# Editing an antibody against an HMA domain

We begin with an antibody Fv whose two chains share one face of its target, an HMA domain-containing protein. The heavy chain sits against the helices, while the light chain covers the neighbouring strands and loops.

The target: MSAQTDTPASVTTVYKVTGMSCGHCEGSVSGEISQIPGVTSVRAVASSGEVTVVSEAPLDDEAVRAAVDEAGFELAGKA

The starting design: VH: EVQLVQSGAEVKKPGASVKVSCKASGFTSTKPNIHWVRQRPGQGLEWIGWIFGRDGGTMFDPKFQGKARITVDASISTAYLELSRLRSDDTAVYYCSRNLGRYWGQGTLVTVSS VL: AVVMTQTPLSLPVTLGQPASISCKSSQSLALTEDINELNWFQQRPGQSPKRLIYLASRRDSGVPDRFSGSGSGTDFTLKISRVEAEDLGVYYCWQYLHLPFTFGQGTKLEIK

Computed backbone of the complex, before any changes:
């Protein structure tokens, strides 16, 4: 009965990232976010600024901001 | 600390080329996305273009297409702006910038005179 | 290309008084209803530009709270609630939604 609390399902989080204008930007953002431990997939869409991240557990918002900063863009928040 | 350090001032004759460097430090990635901006004497800021360090892709304002070339040497975290066939109206301070203007280099004065 | 029009181009002020700078774009800068891709920069004499405001209204780290940005769509404003001597210089708006990215002409803030 308590066993399911020990192995949570994967988490999907949508972030807003500003400054992306093309596929090169999408690649930069997804590449940096993919390096955060526990991230399993990333899809960045420049036209909307939406970045969909699938991870094993909820991510530290500061880790996501650092990855977005490293890519050269701005984390605007969660969608 | 995070820094963008540019190469020193250049004096060139018309028709020459110049290559300005911008070394990024204090970042964990060696593959920077770098913007270049021009400021002619007494004038405002003009966006030239940018490069994506991850894949080497570039984009330019059309008025600099064919005049400017931007490259990256990821091994030393350095971007370059090359200007060809210099004219006197290319005299300006050239800035590199990162993170949508959060970080700026100190500027490089390029003077073109005969 | 998107034209960014700043007014006024020269703004004489008395220290301690408010200042207001307008920036209008020829196209909407809204990525979403709430997100406008416009920054404000300050350039003091002889220095590199410094970012003050990003996303139209967010103050950058270390920027005094006397600076505020507002607006959406095509109309944006930078306000300084009480001008100090270190605020003198040229202010630029910059859009980064539409390629090529474009600056306003600049507004020179100077002492009366």
């Amino acid at each position: 009965m308590s066993a399911q609390t020990d192995t949570p399902a994967s988490v999907t989080t949508v972030y807003k990232v500003t400054g992306m204008s093309c596929g090169h930007c999408e690649g930069s953002v997804s590449g940096e976010i993919s390096q955060i431990p526990g991230v399993t997939s990333v899809r960045a869409v420049a036209s909307s600024g939406e970045v969909t991240v699938v991870s094993e557990a909820p991510l530290d918002d500061e880790a996501v901001r650092a990855a977005v900063d490293e890519a050269g863009f701005e984390l605007a928040g969660k969608a | 600390e995070v820094q963008l350090v540019q190469s020193g001032a250049e004096v060139k004759k018309p028709g020459a080329s110049v290559k300005v460097s911008c070394k990024a430090s204090g970042f964990t990635s060696t593959k920077p996305n770098i913007h270049w901006v021009r400021q002619r004497p007494g004038q405002g800021l003009e966006w030239i273009g940018w490069i994506f360090g991850r894949d080497g892709g570039t984009m330019f304002d059309p008025k600099f297409q064919g005049k400017a070339r931007i490259t990256v040497d990821a091994s030393i975290s350095t971007a370059y702006l090359e200007l060809s066939r210099l004219r006197s109206d290319d005299t300006a301070v050239y800035y590199c910038s990162r993170n949508l203007g959060r970080y700026w280099g100190q500027g490089t004065l390029v003077t073109v005179s005969s | 290309a998107v034209v960014m029009t700043q007014t006024p181009l020269s703004l004489p002020v008395t220290l301690g008084q408010p200042a207001s700078i307008s920036c209008k774009s020829s196209q909407s800068l809204a990525l979403t209803e709430d997100i406008n891709e416009l920054n404000w920069f300050q350039q003091r004499p002889g220095q590199s530009p410094k970012r003050l405001i990003y996303l139209a209204s967010r103050r950058d780290s270390g920027v005094p709270d006397r600076f505020s940005g507002s607006g959406s769509g095509t109309d944006f404003t930078l306000k300084i609630s009480r001008v100090e001597a270190e605020d003198l210089g040229v202010y630029y708006c910059w859009q980064y939604l539409h390629l090529p990215f474009t600056f306003g002409q600049g507004t020179k803030l100077e002492i009366k």

Every structure and binding outcome here is a computational estimate, and none has been measured. Numbering runs sequentially along each chain, not by an antibody scheme. Antibody residues are marked heavy or light, and all others belong to the target.

Heavy W50 and heavy F52 cover a patch formed by target C22, H24, C25 and F73. Heavy CDR-H1 and CDR-H3 hydrogen-bond to the helix end at D69 to A71, and the light chain reaches from S21 across to K16 and A76. Each candidate is built on the best design so far, which we call the baseline.

## Heavy W50S + light R58Y

Heavy W50 lies against target C25 and F73, and light R58 hydrogen-bonds to the backbone of A76. Replacing both is predicted to diminish binding sharply. The candidate cannot be placed reliably on the target. Serine plausibly leaves a hydrophobic patch uncovered, but either edit could be responsible.

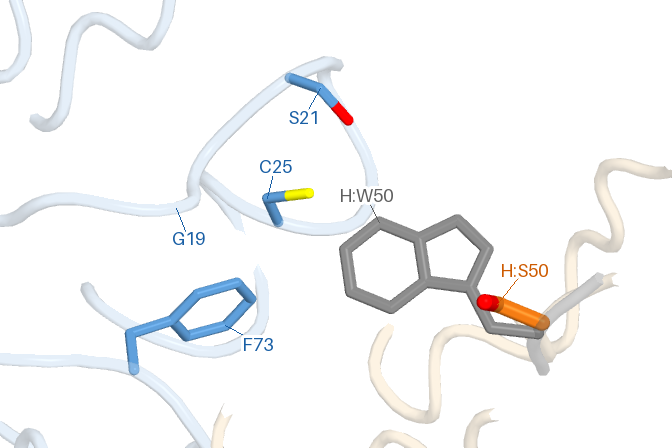
Heavy W50S is overlaid on the baseline pose, with the old side chain gray, the new one orange, and target G19, S21, C25 and F73 blue. In every panel, a dashed line is a polar contact in that particular model; the text follows the consensus of the predictions, so the two can differ.

## Heavy F27Y + heavy F52Y

Next, two rings each gain a hydroxyl. Heavy F27 grazes target E70, while heavy F52 covers C22, H24 and C25. This candidate is predicted to diminish binding. Heavy Y27 settles against E70, and heavy Y52 keeps its neighbours and adds a backbone hydrogen bond to S28. However, heavy N33 loses its bond to S28 and heavy M59 leaves C22, which may outweigh the gains.

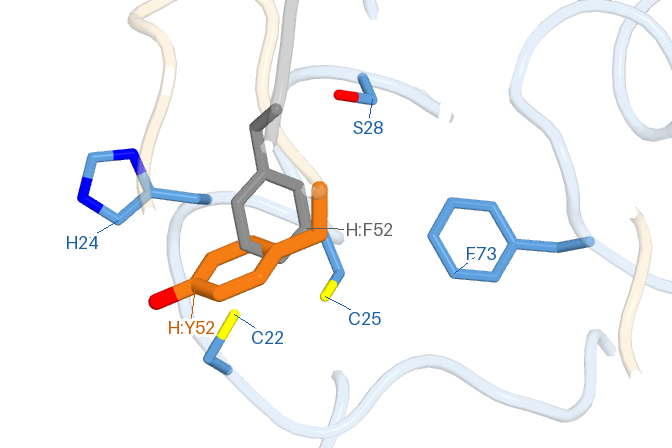
Heavy F52Y is shown with target C22, H24, C25, S28 and F73.

## Heavy N99Y

In CDR-H3, heavy N99 hydrogen-bonds to the backbone of target D69 and rests on G72. Tyrosine here is predicted to diminish binding greatly. No dependable pose emerges, so we can only infer that the ring is too bulky this close to the target's backbone.

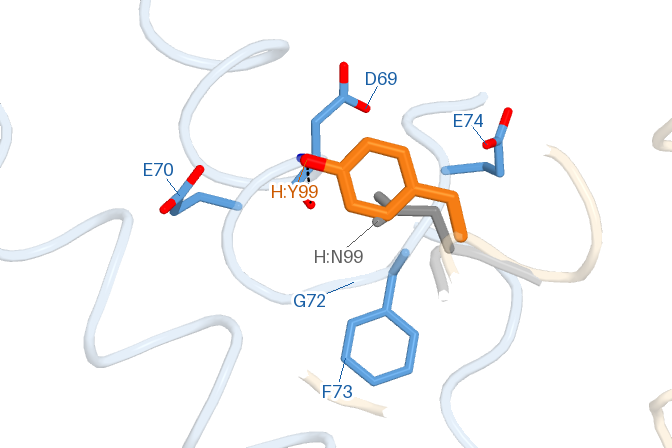
Heavy N99Y appears beside target D69, E70, G72, F73 and E74.

## Heavy W50L + heavy N99Q

Leucine now replaces the tryptophan over target C25 and F73, and glutamine lengthens the amide that meets D69 and G72. Together they are predicted to diminish binding severely, again leaving the pose uncertain. Staying hydrophobic at one site and polar at the other seems insufficient, though we cannot separate the two effects.

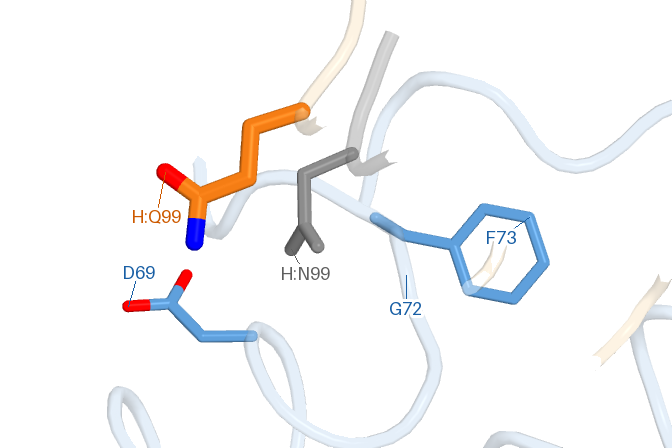
Heavy N99Q is drawn with target D69, G72 and F73.

## Light E37L

Light E37, in CDR-L1, hydrogen-bonds to the backbone of target G19. Swapping it for leucine is predicted to diminish binding by a wide margin, and the complex has no trustworthy arrangement. A leucine side chain cannot accept that bond, so a backbone group may be left without a partner.

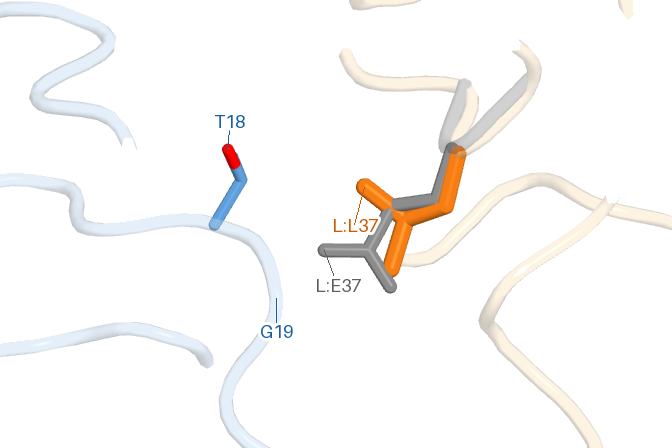
Light E37L is overlaid on the baseline pose near target T18 and G19.

## Heavy N99R

We return to heavy N99, beside target D69 and G72, with a long, positive side chain. The edit is predicted to diminish binding. Arginine keeps both neighbours and forms salt bridges with D69 and E74, but gives up the backbone hydrogen bond. Its charge may partly offset a poorer fit, which would explain why it suffers less than tyrosine.

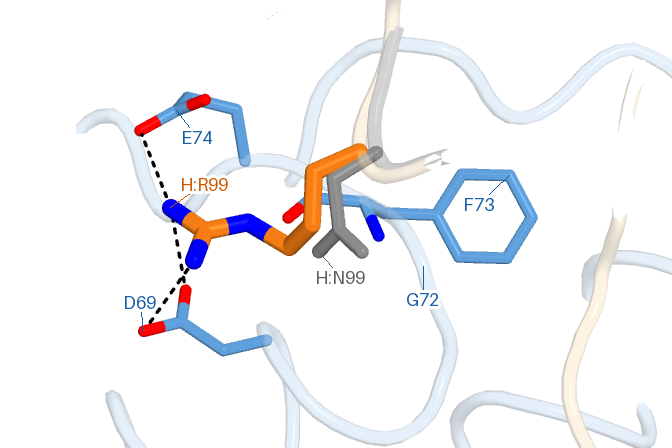
Heavy N99R is shown among target D69, G72, F73 and E74.

## Light T32D

Light T32, in CDR-L1, only brushes target K16 and S48. Aspartate is predicted to boost binding, and this candidate becomes the baseline. The new carboxylate makes a salt bridge with K16, probably turning a marginal contact into a useful charge pair.

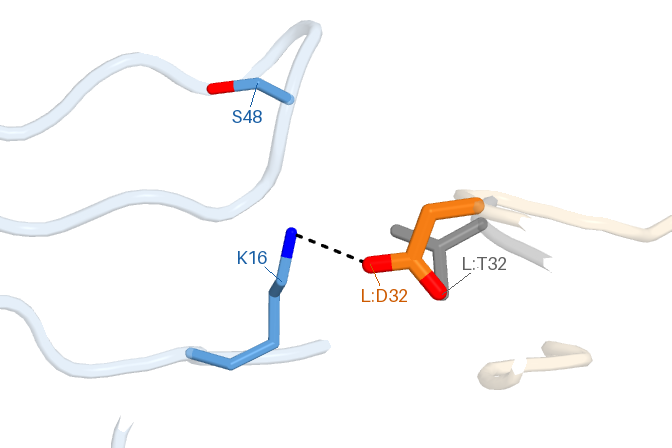
Light T32D appears with target K16 and S48.

## Light I35N

Along the same loop, light I35 now makes only glancing contact with target K16, T18 and A76. The change to asparagine is predicted to boost binding, so we carry it forward too. Light N35 nestles against T18. A small polar amide may suit this lysine and threonine surface better than a loosely held hydrocarbon.

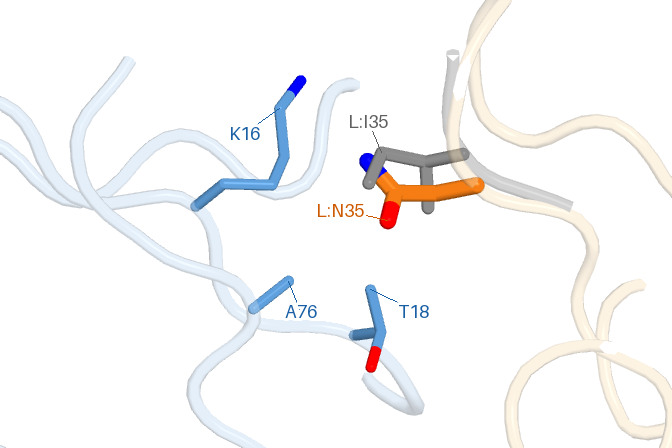
Light I35N is drawn beside target K16, T18 and A76.

## Heavy T30G + heavy R54H

Heavy T30 has no consistent target partner, and heavy R54, in CDR-H2, skims G27, S28 and G31. The pair is predicted to leave binding about the same, and the baseline stays. Histidine lies against H24, G27 and S28 and hydrogen-bonds to S28, yet these contacts bring no evident net benefit.

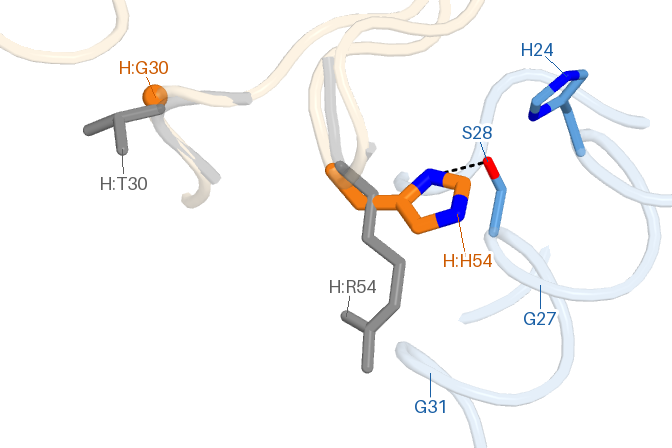
Heavy T30G + heavy R54H is shown with target H24, G27, S28 and G31.

## Heavy K31F

Heavy K31 sits in CDR-H1 without any lasting hold on the target. Phenylalanine there is predicted to diminish binding strongly. It finds no partner either, while heavy N33 loses its bond to S28 and heavy M59 parts from C22. The effect looks indirect, perhaps through the shape of the loop.

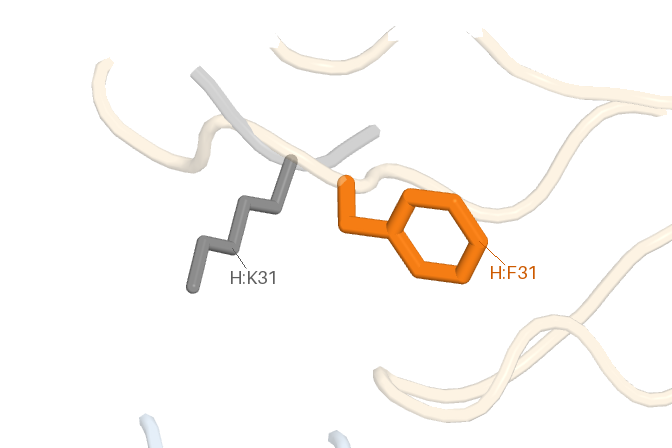
Heavy K31F is shown with no target residue near enough to draw.

## Heavy T30G

Now heavy T30, which stands clear of the target, is edited alone. Binding is predicted to remain essentially unchanged, and the edit is not kept. Glycine makes no stable contact either, suggesting that this side chain contributes little.

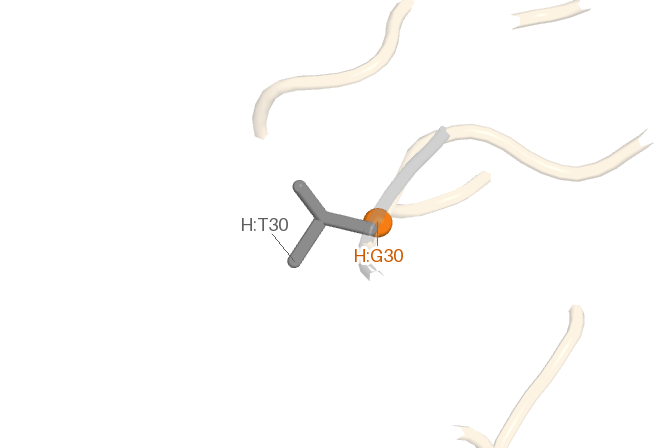
Heavy T30G appears without any target residue in drawing range.

## Light L55N + light L99K

Here two leucines turn polar: light L55 rests on target T18, and light L99 on S21. The candidate is predicted to diminish binding drastically, and its placement is too uncertain to read contacts. Lost nonpolar packing or a buried lysine charge could explain this, but neither edit is tested alone.

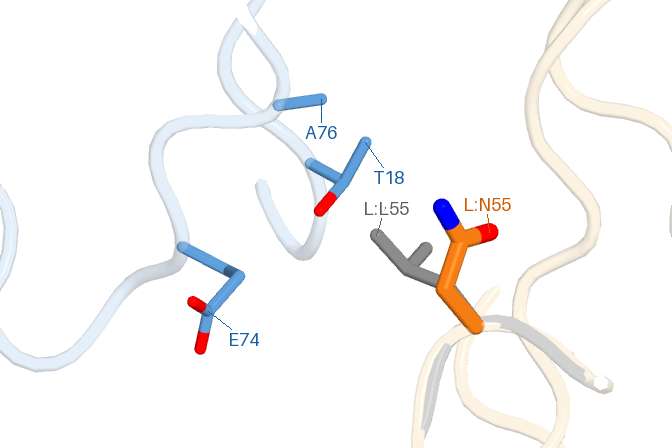
Light L55N is overlaid on the baseline pose with target T18, E74 and A76.

## Light N35E

Light N35, our recent addition against target T18, becomes an acid. This is predicted to diminish binding steeply. Glutamate touches K16 and T18 but forms no salt bridge. The contacts do not explain so large a loss, although another negative charge in the loop carrying light D32 and light E37 may be costly.

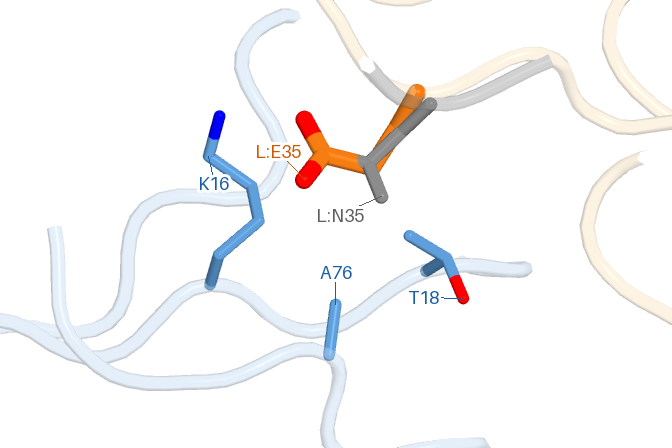
Light N35E is drawn with target K16, T18 and A76.

## Heavy K31F + heavy R54H

This candidate combines two edits we have met. Heavy K31 has no regular target contact, and heavy R54 just reaches G27, S28 and G31. The combination is predicted to boost binding, and both edits enter the baseline.

Heavy H54 again meets H24, G27 and S28, with a hydrogen bond to S28. Heavy F31 stays off the target, but nearby heavy S29 gains a bond to E32. Meanwhile heavy R98 releases E70, and heavy L100 leaves G19. Recall that the phenylalanine was harmful alone, and the histidine made no difference alongside heavy T30G. The edits appear to depend on each other, perhaps by jointly adjusting how their loops meet the helix.

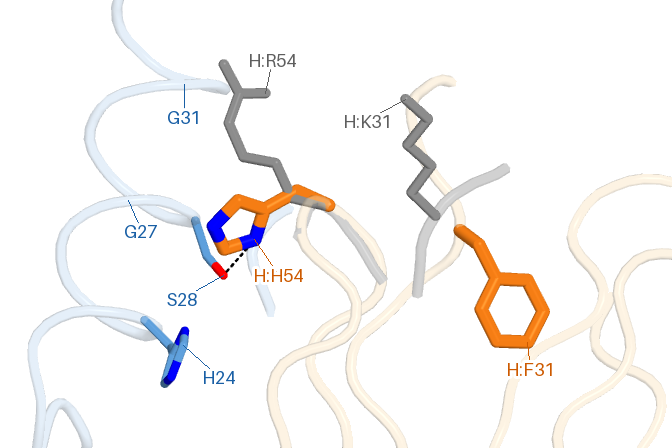
Heavy K31F + heavy R54H is shown with target H24, G27, S28 and G31.

## Heavy D55Q

Heavy D55 presses against target H24 and hydrogen-bonds to it. Glutamine is predicted to diminish binding greatly. It scarcely reaches H24, heavy H54 loses that residue too, and the bonds from heavy S29 to E32 and heavy N33 to S28 disappear. The short carboxylate may help organise this whole region.

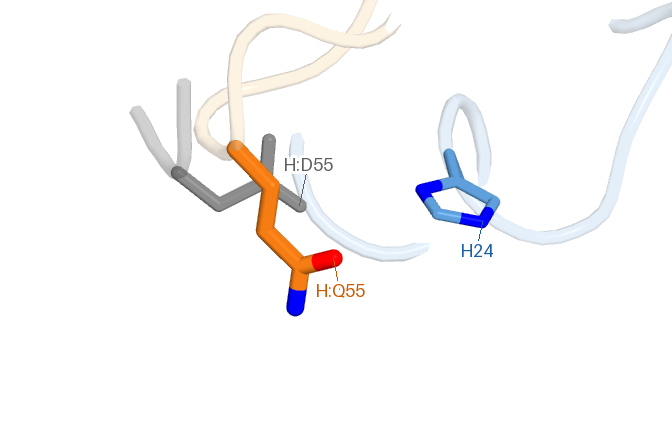
Heavy D55Q appears next to target H24.

## Heavy N33Y

Heavy N33 links two helices, bonding to target S28 and the backbone of A71. Putting tyrosine here is predicted to diminish binding sharply. The ring leans on S28 but makes neither bond, and the pose moves, costing heavy H54 and heavy M59 contacts. The space probably requires a small polar residue.

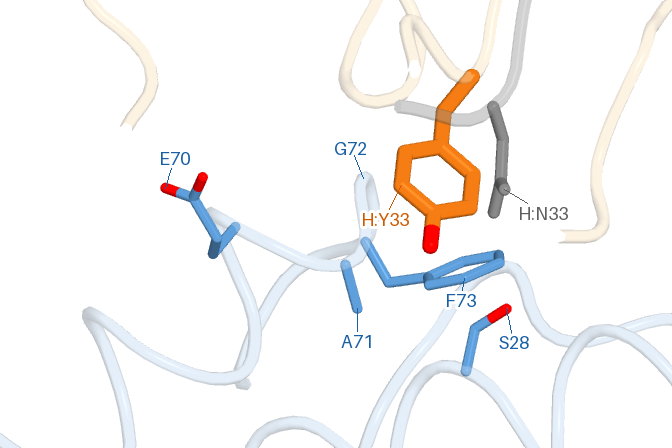
Heavy N33Y is drawn among target S28, E70, A71, G72 and F73.

## Heavy H54N

Heavy H54 spans target H24, G27 and S28, hydrogen-bonding to the last. The smaller asparagine is predicted to diminish binding severely. It retains the S28 bond but loses H24 and G27, while heavy S29 and heavy N33 lose their bonds to E32 and S28. In this baseline, the ring's breadth seems to matter beyond its hydrogen bond.

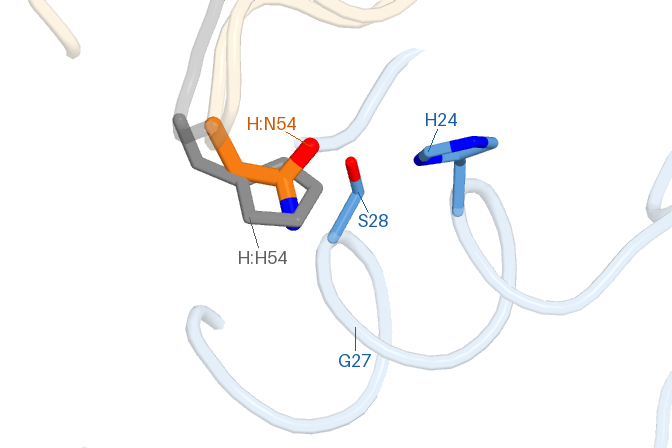
Heavy H54N is shown beside target H24, G27 and S28.

## Heavy G57S

Heavy G57, in CDR-H2, has only faint contact with target H24. Adding a serine side chain is predicted to diminish binding strongly. Serine touches H24 and hydrogen-bonds to it, so the contacts do not explain the loss. The loop may need a backbone shape that glycine adopts more easily.

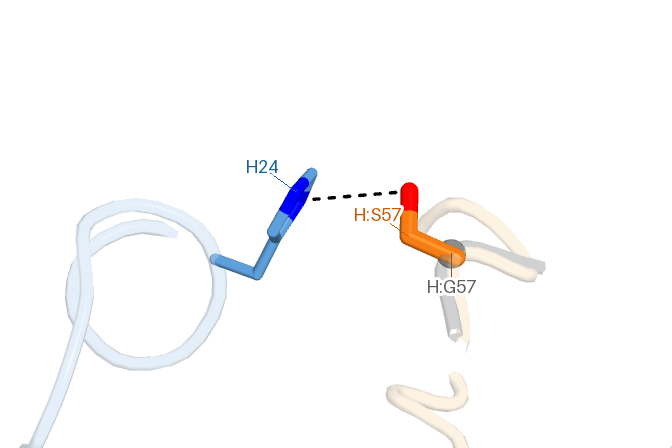
Heavy G57S appears with target H24.

## Heavy K31F + heavy R54H + light T32D + light I35N

The best design carries these four edits, which together are predicted to boost binding greatly over the start. Its interface is modelled with confidence.

The final design: VH: EVQLVQSGAEVKKPGASVKVSCKASGFTSTFPNIHWVRQRPGQGLEWIGWIFGHDGGTMFDPKFQGKARITVDASISTAYLELSRLRSDDTAVYYCSRNLGRYWGQGTLVTVSS VL: AVVMTQTPLSLPVTLGQPASISCKSSQSLALDEDNNELNWFQQRPGQSPKRLIYLASRRDSGVPDRFSGSGSGTDFTLKISRVEAEDLGVYYCWQYLHLPFTFGQGTKLEIK

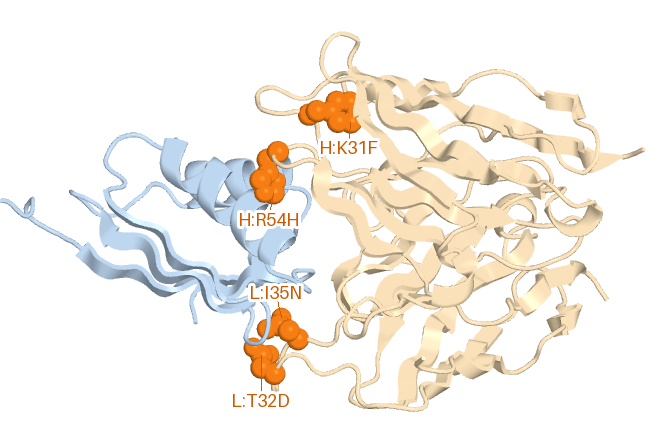
The whole final complex shows the target in pale blue and the antibody in pale orange, with side chains that differ from the start as orange spheres.

So what does this target want? Over its C22, C25 and F73 patch, the predictions favor keeping the aromatic heavy W50 and heavy F52. They also favor keeping light L55 and light L99 against T18 and S21, although all four were changed only in paired edits.

Where the target offers its backbone, they favor well-fitted polar partners: heavy N33 for A71, heavy N99 for D69 and light E37 for G19. Heavy N33 also bonds to S28, and every candidate that loses that bond while retaining a readable pose fares worse. Around H24, the preference is for acidic heavy D55, glycine at heavy 57, and heavy H54 in company with heavy F31. Along the strand, it is for an acid at light 32 facing K16 and a small neutral amide at light 35 against T18.

The predictions argue against bulk at heavy 33 or heavy 99, leucine at light 37, glutamate at light 35, and heavy F31 without its histidine partner. They also discourage trading an existing backbone hydrogen bond for new salt bridges, however attractive those look.